Copper resistance protein C is a copper-binding protein from Pseudomonas. The site addressed here combined a pair of strands and their connecting loop with nearby helical and loop residues.

Target sequence: MLLKKALTTAALLGSLLAASSVFAHAHLKSQVPAADSTVSAPTELRLVFSEGVEATFTKVTINGVPAKKLATEGSDKKTLIVTPDAPLTAGEYKVEWHAVSVDTHKSEGAYSFKVGQ

Starting antibody Fv: VH: EVQLQESGPSLVKPSQTLSLTCSVTGDSVTSRSWSWIRKFPGNKLEYMGYIKTDGSTNYHPSLKSRISITRDTSKNQYYLQLNSVTTEDTATYYCASSSFKVWGAGTTVTVSS VL: DIVLTQSPATLSVTPGDSVSLSCRASQSIEFFLHWYQQKSHESPRLLIKYADALLSGIPSRFSGSGSGTDFTLSINSVETEDFGMYFCQQVDELPYTFGGGTKLEIK

Here is the predicted structure of the unmutated complex.
Amino acid sequence: MLLKKALTTAALLGSLLAASSVFAHAHLKSQVPAADSTVSAPTELRLVFSEGVEATFTKVTINGVPAKKLATEGSDKKTLIVTPDAPLTAGEYKVEWHAVSVDTHKSEGAYSFKVGQ
Amino acid sequence: EVQLQESGPSLVKPSQTLSLTCSVTGDSVTSRSWSWIRKFPGNKLEYMGYIKTDGSTNYHPSLKSRISITRDTSKNQYYLQLNSVTTEDTATYYCASSSFKVWGAGTTVTVSS
Amino acid sequence: DIVLTQSPATLSVTPGDSVSLSCRASQSIEFFLHWYQQKSHESPRLLIKYADALLSGIPSRFSGSGSGTDFTLSINSVETEDFGMYFCQQVDELPYTFGGGTKLEIK
Repeated sequence: MLLKKALTTAALLGSLLAASSVFAHAHLKSQVPAADSTVSAPTELRLVFSEGVEATFTKVTINGVPAKKLATEGSDKKTLIVTPDAPLTAGEYKVEWHAVSVDTHKSEGAYSFKVGQ
Repeated sequence: EVQLQESGPSLVKPSQTLSLTCSVTGDSVTSRSWSWIRKFPGNKLEYMGYIKTDGSTNYHPSLKSRISITRDTSKNQYYLQLNSVTTEDTATYYCASSSFKVWGAGTTVTVSS
Repeated sequence: DIVLTQSPATLSVTPGDSVSLSCRASQSIEFFLHWYQQKSHESPRLLIKYADALLSGIPSRFSGSGSGTDFTLSINSVETEDFGMYFCQQVDELPYTFGGGTKLEIK
């Protein structure tokens, strides 16, 4: 299977980096709200990574605005809890993340979701 | 508690292959990334490379043609192989977690005829 | 490769003195700098990760500061067990590199 087709399709959906399983770094395995979903206004985002991450040294923005708080959940530190800077209203949101893994490795990615009225 | 211990020869002849073992206790060799670092005479430290949880590797560019880092899950060990050594490879070799929080005691290897 | 320049090469002090050790990077590495202590016949010991985060079990007299290209390790009131070598390491980009070290010795 040619990787070229997968990269082109993933770029259009805004989940290109999350779809690449060949990365040897922490990559985003799942999100709540899920990528490309429409949901009621969440009070937090949950990002699940393939390896533990360092909340203190990881960065997340929502529509370019830095998160109010980042914290890991669980002893494996694979789930990053993201508190938005302000309550989310109806609209589309782009989440950009720059993770530092517990093993010192850097990675990054982006995805989108929508908040309904 | 994670502990690391290097083992291997203390003397290797030029042009031979240097082979070192790092024994891991208190954690699985597949649960995190592991590194090799060496310290030359004169206190110069060099990062040699790592092996990740999925078995992929990254090597220092100056060593890429002669270095190999591998692991054995059943023995809970990972390894350094350095081919075609010269006297310039004389150093103390350390295994470490790639967070750099846990280090082995180091093993001194002399390359000499 | 990113070059780290540590100064001074040797720092001679009396126990109780407060000291600062410098590490300068050849390009910005943001906060991606670690500090190590290495005493004779021991392996390196990570003191500070990511410029200013003190590791668990490291005495509070150690602190780190700086970002970008200029970094400082400070020891407030040096104790006799603090004498030895100190190294900085950048972890911003591969290959990771180390500074040449500062020797902290008793005056």

Structures were predicted, and whether a mutation helped, hurt or preserved binding was also computed rather than measured. Binder residues are marked heavy or light and numbered sequentially along each chain, without an antibody numbering scheme. Unmarked residues belong to the target.

The first candidate combined heavy S99Y and F100R in CDR-H3. Heavy Ser99 had grazed Val102, Asp103 and Thr104, while heavy Phe100 rested against Thr104. With both mutations in place, predicted binding was far weaker than for the starting design, and no reliable pose emerged. Added bulk or charge may have disrupted the fit against this loop.

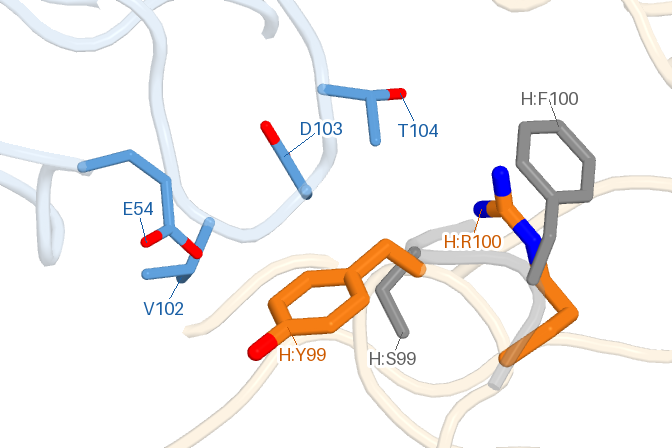
Heavy S99Y and F100R are shown with old side chains in gray, new ones in orange, and target Glu54, Val102, Asp103 and Thr104 in blue. Dashes in these pictures mark polar contacts in a single prediction; a bond that most other predictions lack is treated as absent in the text.

Light F32S replaced a CDR-L1 ring that lay against Val100 and Lys106. The predicted outcome was a far looser binder, which could not be placed with confidence. Serine probably could not cover the nonpolar surface offered by the valine and the lysine's carbon chain.

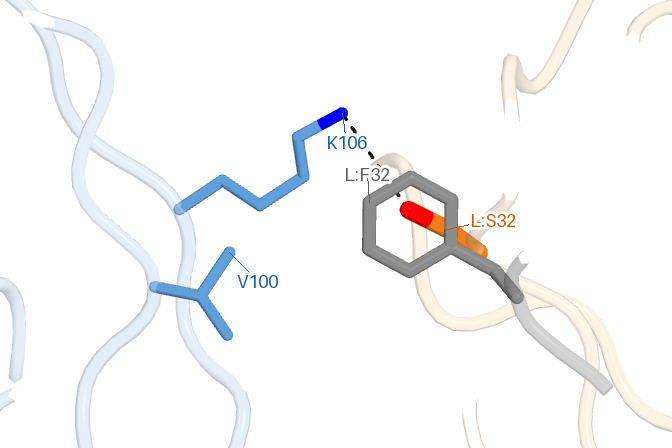
Light F32S is shown with target Val100 and Lys106.

Heavy K52H, in CDR-H2, came with light L55I, in CDR-L2. Heavy Lys52 had touched Ala24, His25 and His105, hydrogen bonding to His105 and the Ala24 backbone. Light Leu55 had no lasting contact. This candidate's predicted binding was stronger, and it became the best design so far. Heavy His52 kept the Ala24 interactions and hydrogen bonded to Glu51, while light Ile55 stayed clear of the target. The compact, polar ring was the likelier contributor, though neither mutation was tested alone.

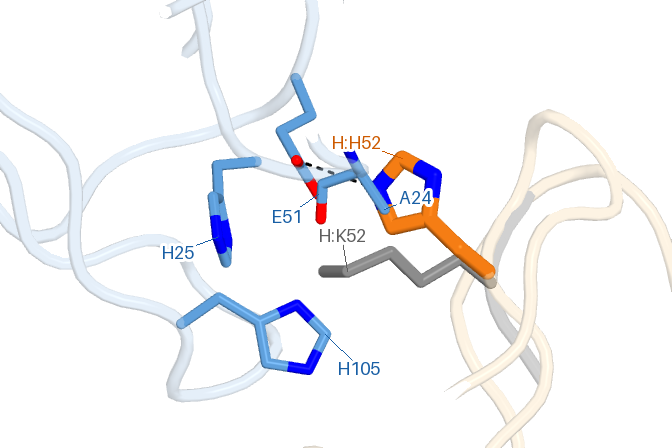
Heavy K52H is shown with target Ala24, His25, Glu51 and His105.

Light F31I changed a CDR-L1 residue that leaned on Phe57. The model indicated an interface of about the same strength, and the mutation was not kept. Isoleucine also met Phe57, and heavy Tyr50 gained contact with Ala24. Nonpolar contact at light position 31 apparently did not require a ring.

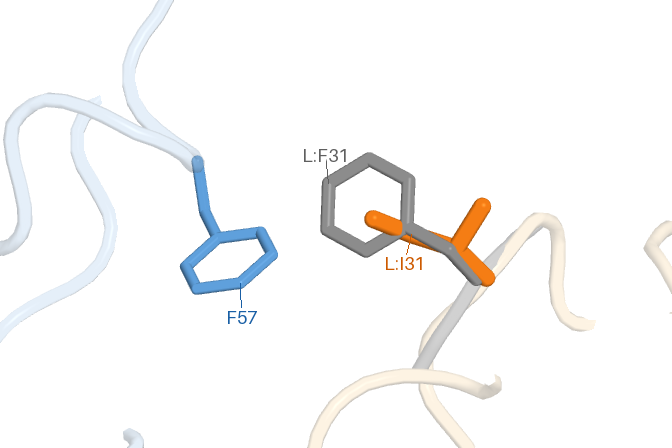
Light F31I is shown with target Phe57, the old binder overlaid on the new pose.

Heavy S98E altered a CDR-H3 serine that made a backbone hydrogen bond to Thr104. With it in place, computed binding was stronger than for the best design so far, and it was carried forward. Glutamate preserved that bond, reached Asp103 and His105, and hydrogen bonded to His105. These gains plausibly outweighed the loss of the bond from heavy His52 to the Ala24 backbone.

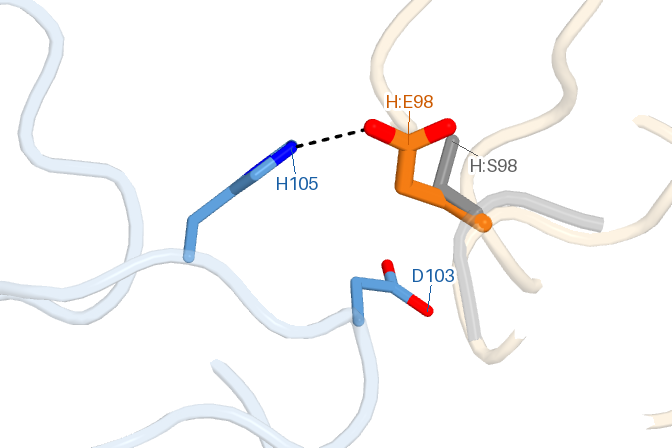
Heavy S98E is shown with target Asp103 and His105.

Heavy H52K and E98A were tried together. Heavy His52 by then lay against His25 and hydrogen bonded to it and Glu51, while heavy Glu98 engaged Asp103, Thr104 and His105. The result was a binder predicted to be far looser. Lysine touched Ala24 and formed a salt bridge with Glu51, but alanine lost His105. Light Asp92 also lost its backbone bond to Lys106, and light Tyr96 its contact with Thr104, suggesting that the disturbance spread across the interface.

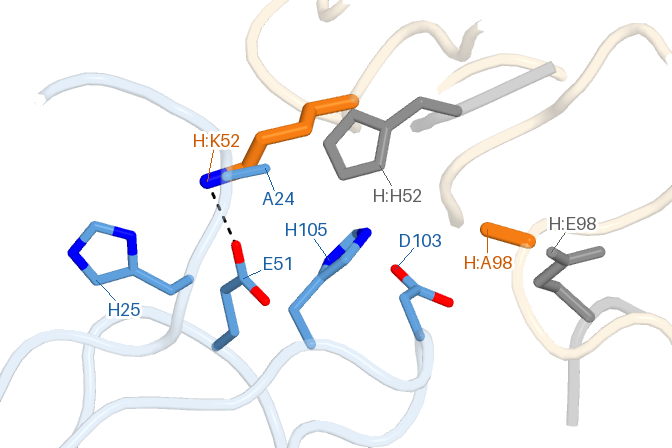
Heavy H52K and E98A are shown with target Ala24, His25, Glu51, Asp103 and His105.

Heavy H52R replaced the same histidine beside His25 and Glu51, and heavy N58Y changed a CDR-H2 residue with no persistent contact. This variant's modelled binding was weaker than that of the best design so far. Arginine touched Ala24, His25 and His105, hydrogen bonded to His105 and the Ala24 backbone, and paired with Glu51. The tyrosine found no partner. These contacts did not explain the decline.

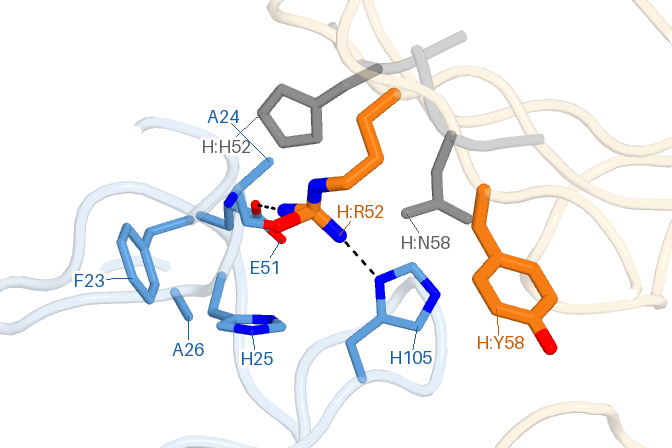
Heavy H52R and N58Y are shown with target Phe23, Ala24, His25, Ala26, Glu51 and His105.

Light K49R and L94D changed a framework lysine salt-bridged to Glu54 and a CDR-L3 leucine without stable contact. According to the model, the pair strengthened the interface, and both were kept. Arginine maintained the salt bridge, aspartate brushed His105, and light Tyr96 gained a hydrogen bond to His105. A more polar setting for that histidine may have helped, but the two mutations' effects could not be separated.

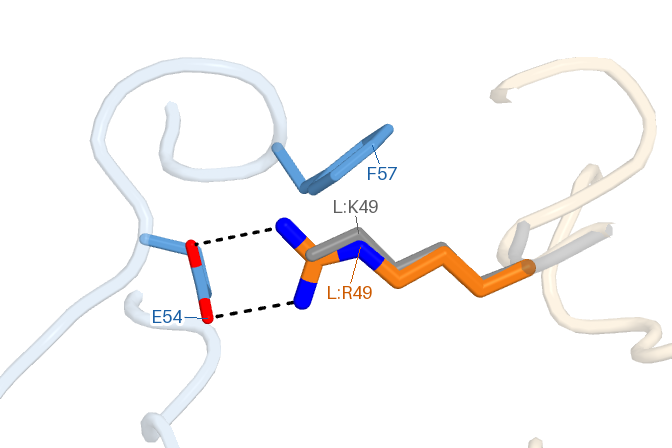
Light K49R is shown with target Glu54 and Phe57, the old binder overlaid on the new pose.

Heavy Y50N and I51F altered neighbors in CDR-H2. The tyrosine had pressed against His105, while the isoleucine had no regular partner. With these in place, expected binding was weaker than for the best design so far. Asparagine only skimmed His105, and phenylalanine added no contact, so losing the ring beside the histidine was a likely cause.

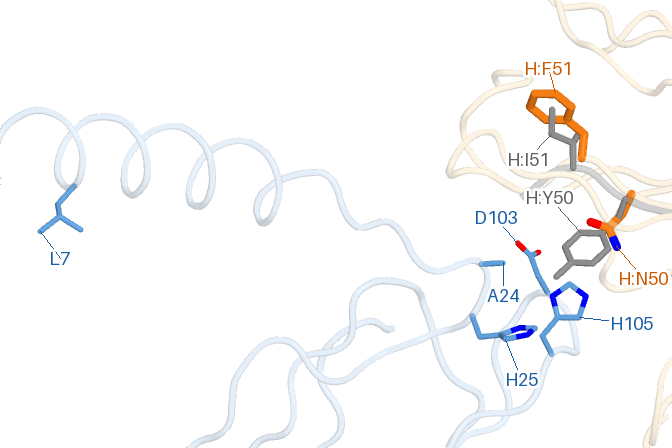
Heavy Y50N and I51F are shown with target Leu7, Ala24, His25, Asp103 and His105.

Heavy E98Q put an amide in place of the acid that touched Asp103 and hydrogen bonded to His105. The prediction was a looser binder. Glutamine retained the packing and the backbone bond to Thor104, but not the His105 bond. Light Tyr96 also stopped packing against His105, while light Ala53 reached Phe57. Since glutamine and glutamate are similar in size, the carboxylate itself probably mattered.

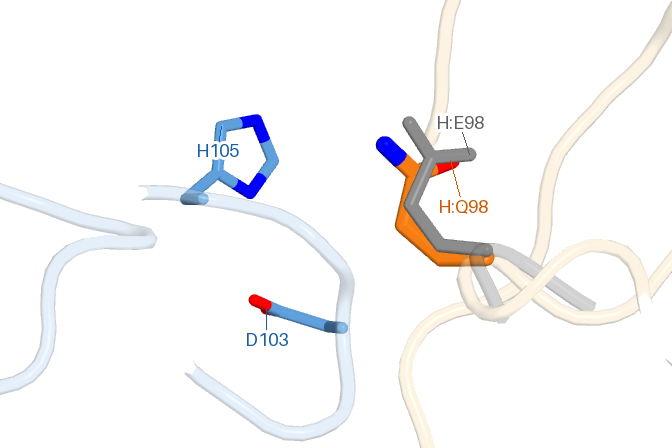
Heavy E98Q is shown with target Asp103 and His105.

Heavy F100L was paired with light Y96R, in CDR-L3. Both original rings touched Thr104, and the tyrosine also contacted and hydrogen bonded to His105. This candidate's computed binding was weaker. Arginine touched and hydrogen bonded to both target residues, and light Tyr50 reached Thr104. However, heavy Leu100 and light Val91 no longer packed there, and heavy Glu98 lost its backbone bond. New polar contacts apparently did not make up for the disrupted fit around Thr104.

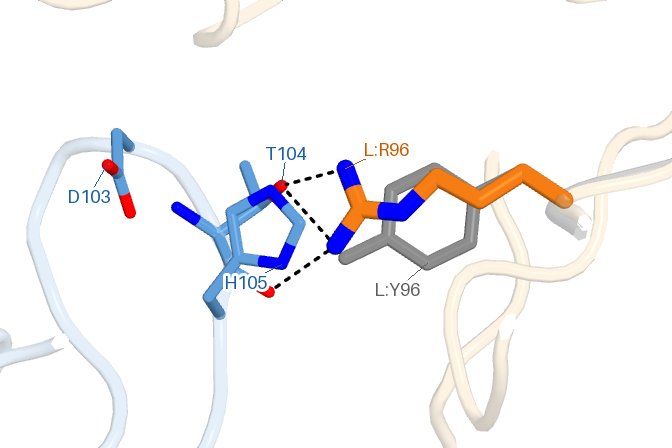
Light Y96R is shown with target Asp103, Thr104 and His105.

Heavy Y59D changed a CDR-H2 residue with no sustained target contact. The model left the interface about as strong as before, and the mutation was not adopted. Aspartate was equally uninvolved, which probably explained the tolerance.

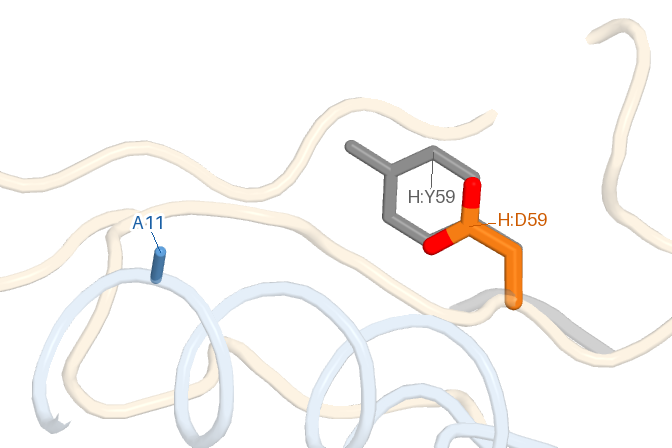
Heavy Y59D is shown with target Ala11.

Heavy H52R was next combined with light Y96S. Heavy His52 at this stage hydrogen bonded to Glu51 and the Ala24 backbone, while light Tyr96 engaged Thr104 and His105. With both mutations in place, predicted binding was far weaker. Arginine only lay against His25 and serine made no lasting contact, although light Tyr50 reached Thr104. Losing hydrogen bonds from both chains, along with the tyrosine's packing, was the likely reason.

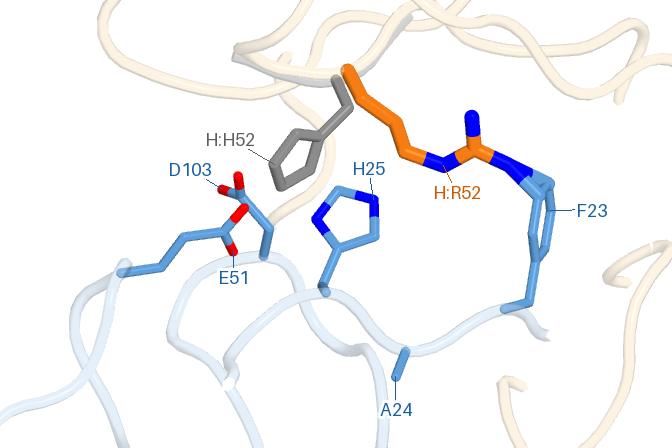
Heavy H52R is shown with target Phe23, Ala24, His25, Glu51 and Asp103.

Heavy Y50N and S56N replaced the ring against His105 and a CDR-H2 serine that grazed Ala24. The binder was expected to be looser than the best design so far. The asparagines made only glancing contact, with His105 and Phe23 respectively. This again suggested a role for heavy Tyr50, though Y50N was never tested alone.

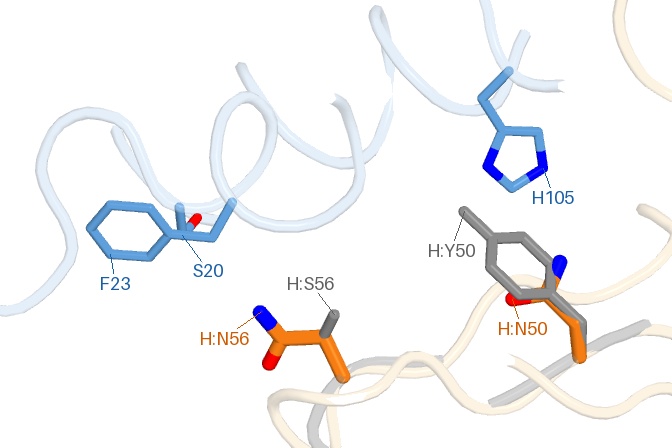
Heavy Y50N and S56N are shown with target Ser20, Phe23 and His105, the old binder overlaid on the new pose.

Light V91Y and Y96P changed CDR-L3 residues that both met Thr104, with light Tyr96 also holding His105. This variant's predicted binding was far weaker, and its pose was uncertain. A large ring may have crowded Thr104, while proline could not supply tyrosine's hydrogen bond and may have reshaped the binder's loop.

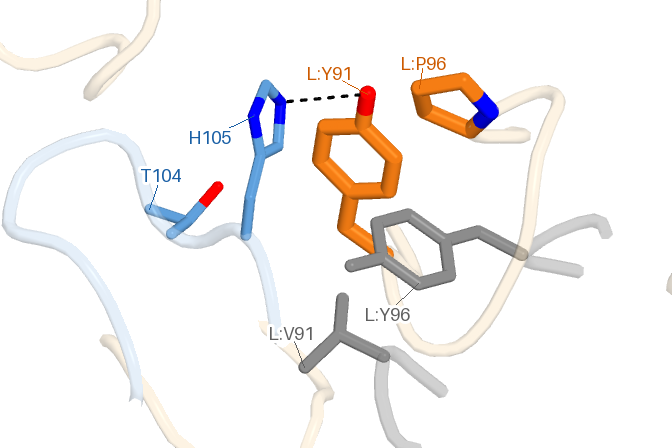
Light V91Y and Y96P are shown with target Thr104 and His105.

Heavy S99R came with light D94G. The serine had lightly touched Val102, Asp103 and Thr104, and the aspartate had brushed His105. The model indicated a weakened interface. Arginine lay against Val102 and Asp103 and formed a salt bridge with the latter, to which heavy Ser33 gained a backbone hydrogen bond. Glycine made no steady contact, however, and light Tyr96 lost its hold on His105. The losses at His105 may have outweighed the gains at Asp103.

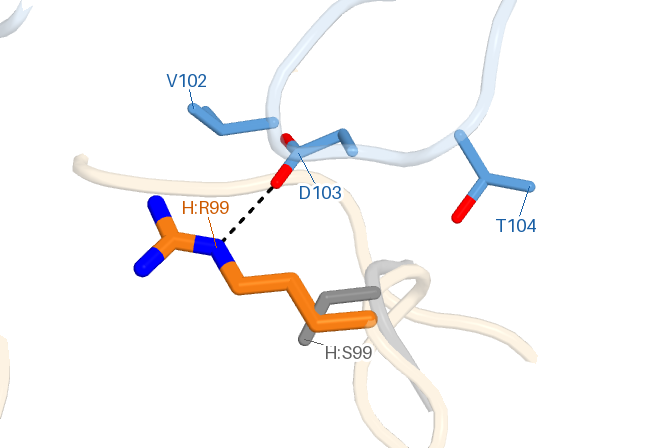
Heavy S99R is shown with target Val102, Asp103 and Thr104.

The best design overall carried heavy K52H and S98E with light K49R, L55I and L94D. Its interface was confidently modelled, and its predicted binding was far stronger than that of the starting design.

Final sequence: VH: EVQLQESGPSLVKPSQTLSLTCSVTGDSVTSRSWSWIRKFPGNKLEYMGYIHTDGSTNYHPSLKSRISITRDTSKNQYYLQLNSVTTEDTATYYCASESFKVWGAGTTVTVSS VL: DIVLTQSPATLSVTPGDSVSLSCRASQSIEFFLHWYQQKSHESPRLLIRYADALISGIPSRFSGSGSGTDFTLSINSVETEDFGMYFCQQVDEDPYTFGGGTKLEIK

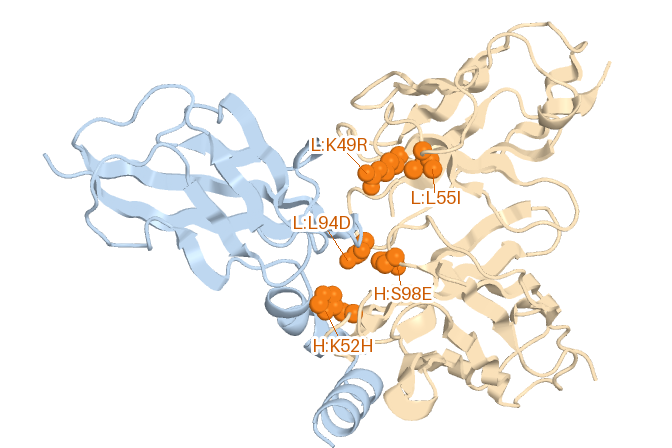
The final complex is shown with the target in pale blue, the binder in pale orange, and side chains that differ from the start as orange spheres.

The predictions favored a binder that closely surrounded the stretch from Asp103 to Lys106. His105 was best served by an acid at heavy 98 and tyrosines at heavy 50 and light 96, possibly aided by light Asp94. Thr104 sat among the hydrophobic side chains of heavy Phe100, light Val91 and light Tyr96. On either side, heavy Ser33 hydrogen bonded to Asp103 and light Asp92 formed a salt bridge with Lys106.

Farther out, the predictions favored an aromatic ring at light 32 against Val100 and Lys106, and accepted phenylalanine or isoleucine at light 31 beside Phe57, which light Tyr50 also covered. The preferred designs had a positive charge at light 49 for Glu54 and histidine at heavy 52 for Ala24 and Glu51. The changes to avoid were replacing interface rings with small polar residues and removing the acid at heavy 98. Bulky residues at heavy 99 or light 91, and arginine at heavy 52, were also disfavored, although they were tried only alongside other mutations.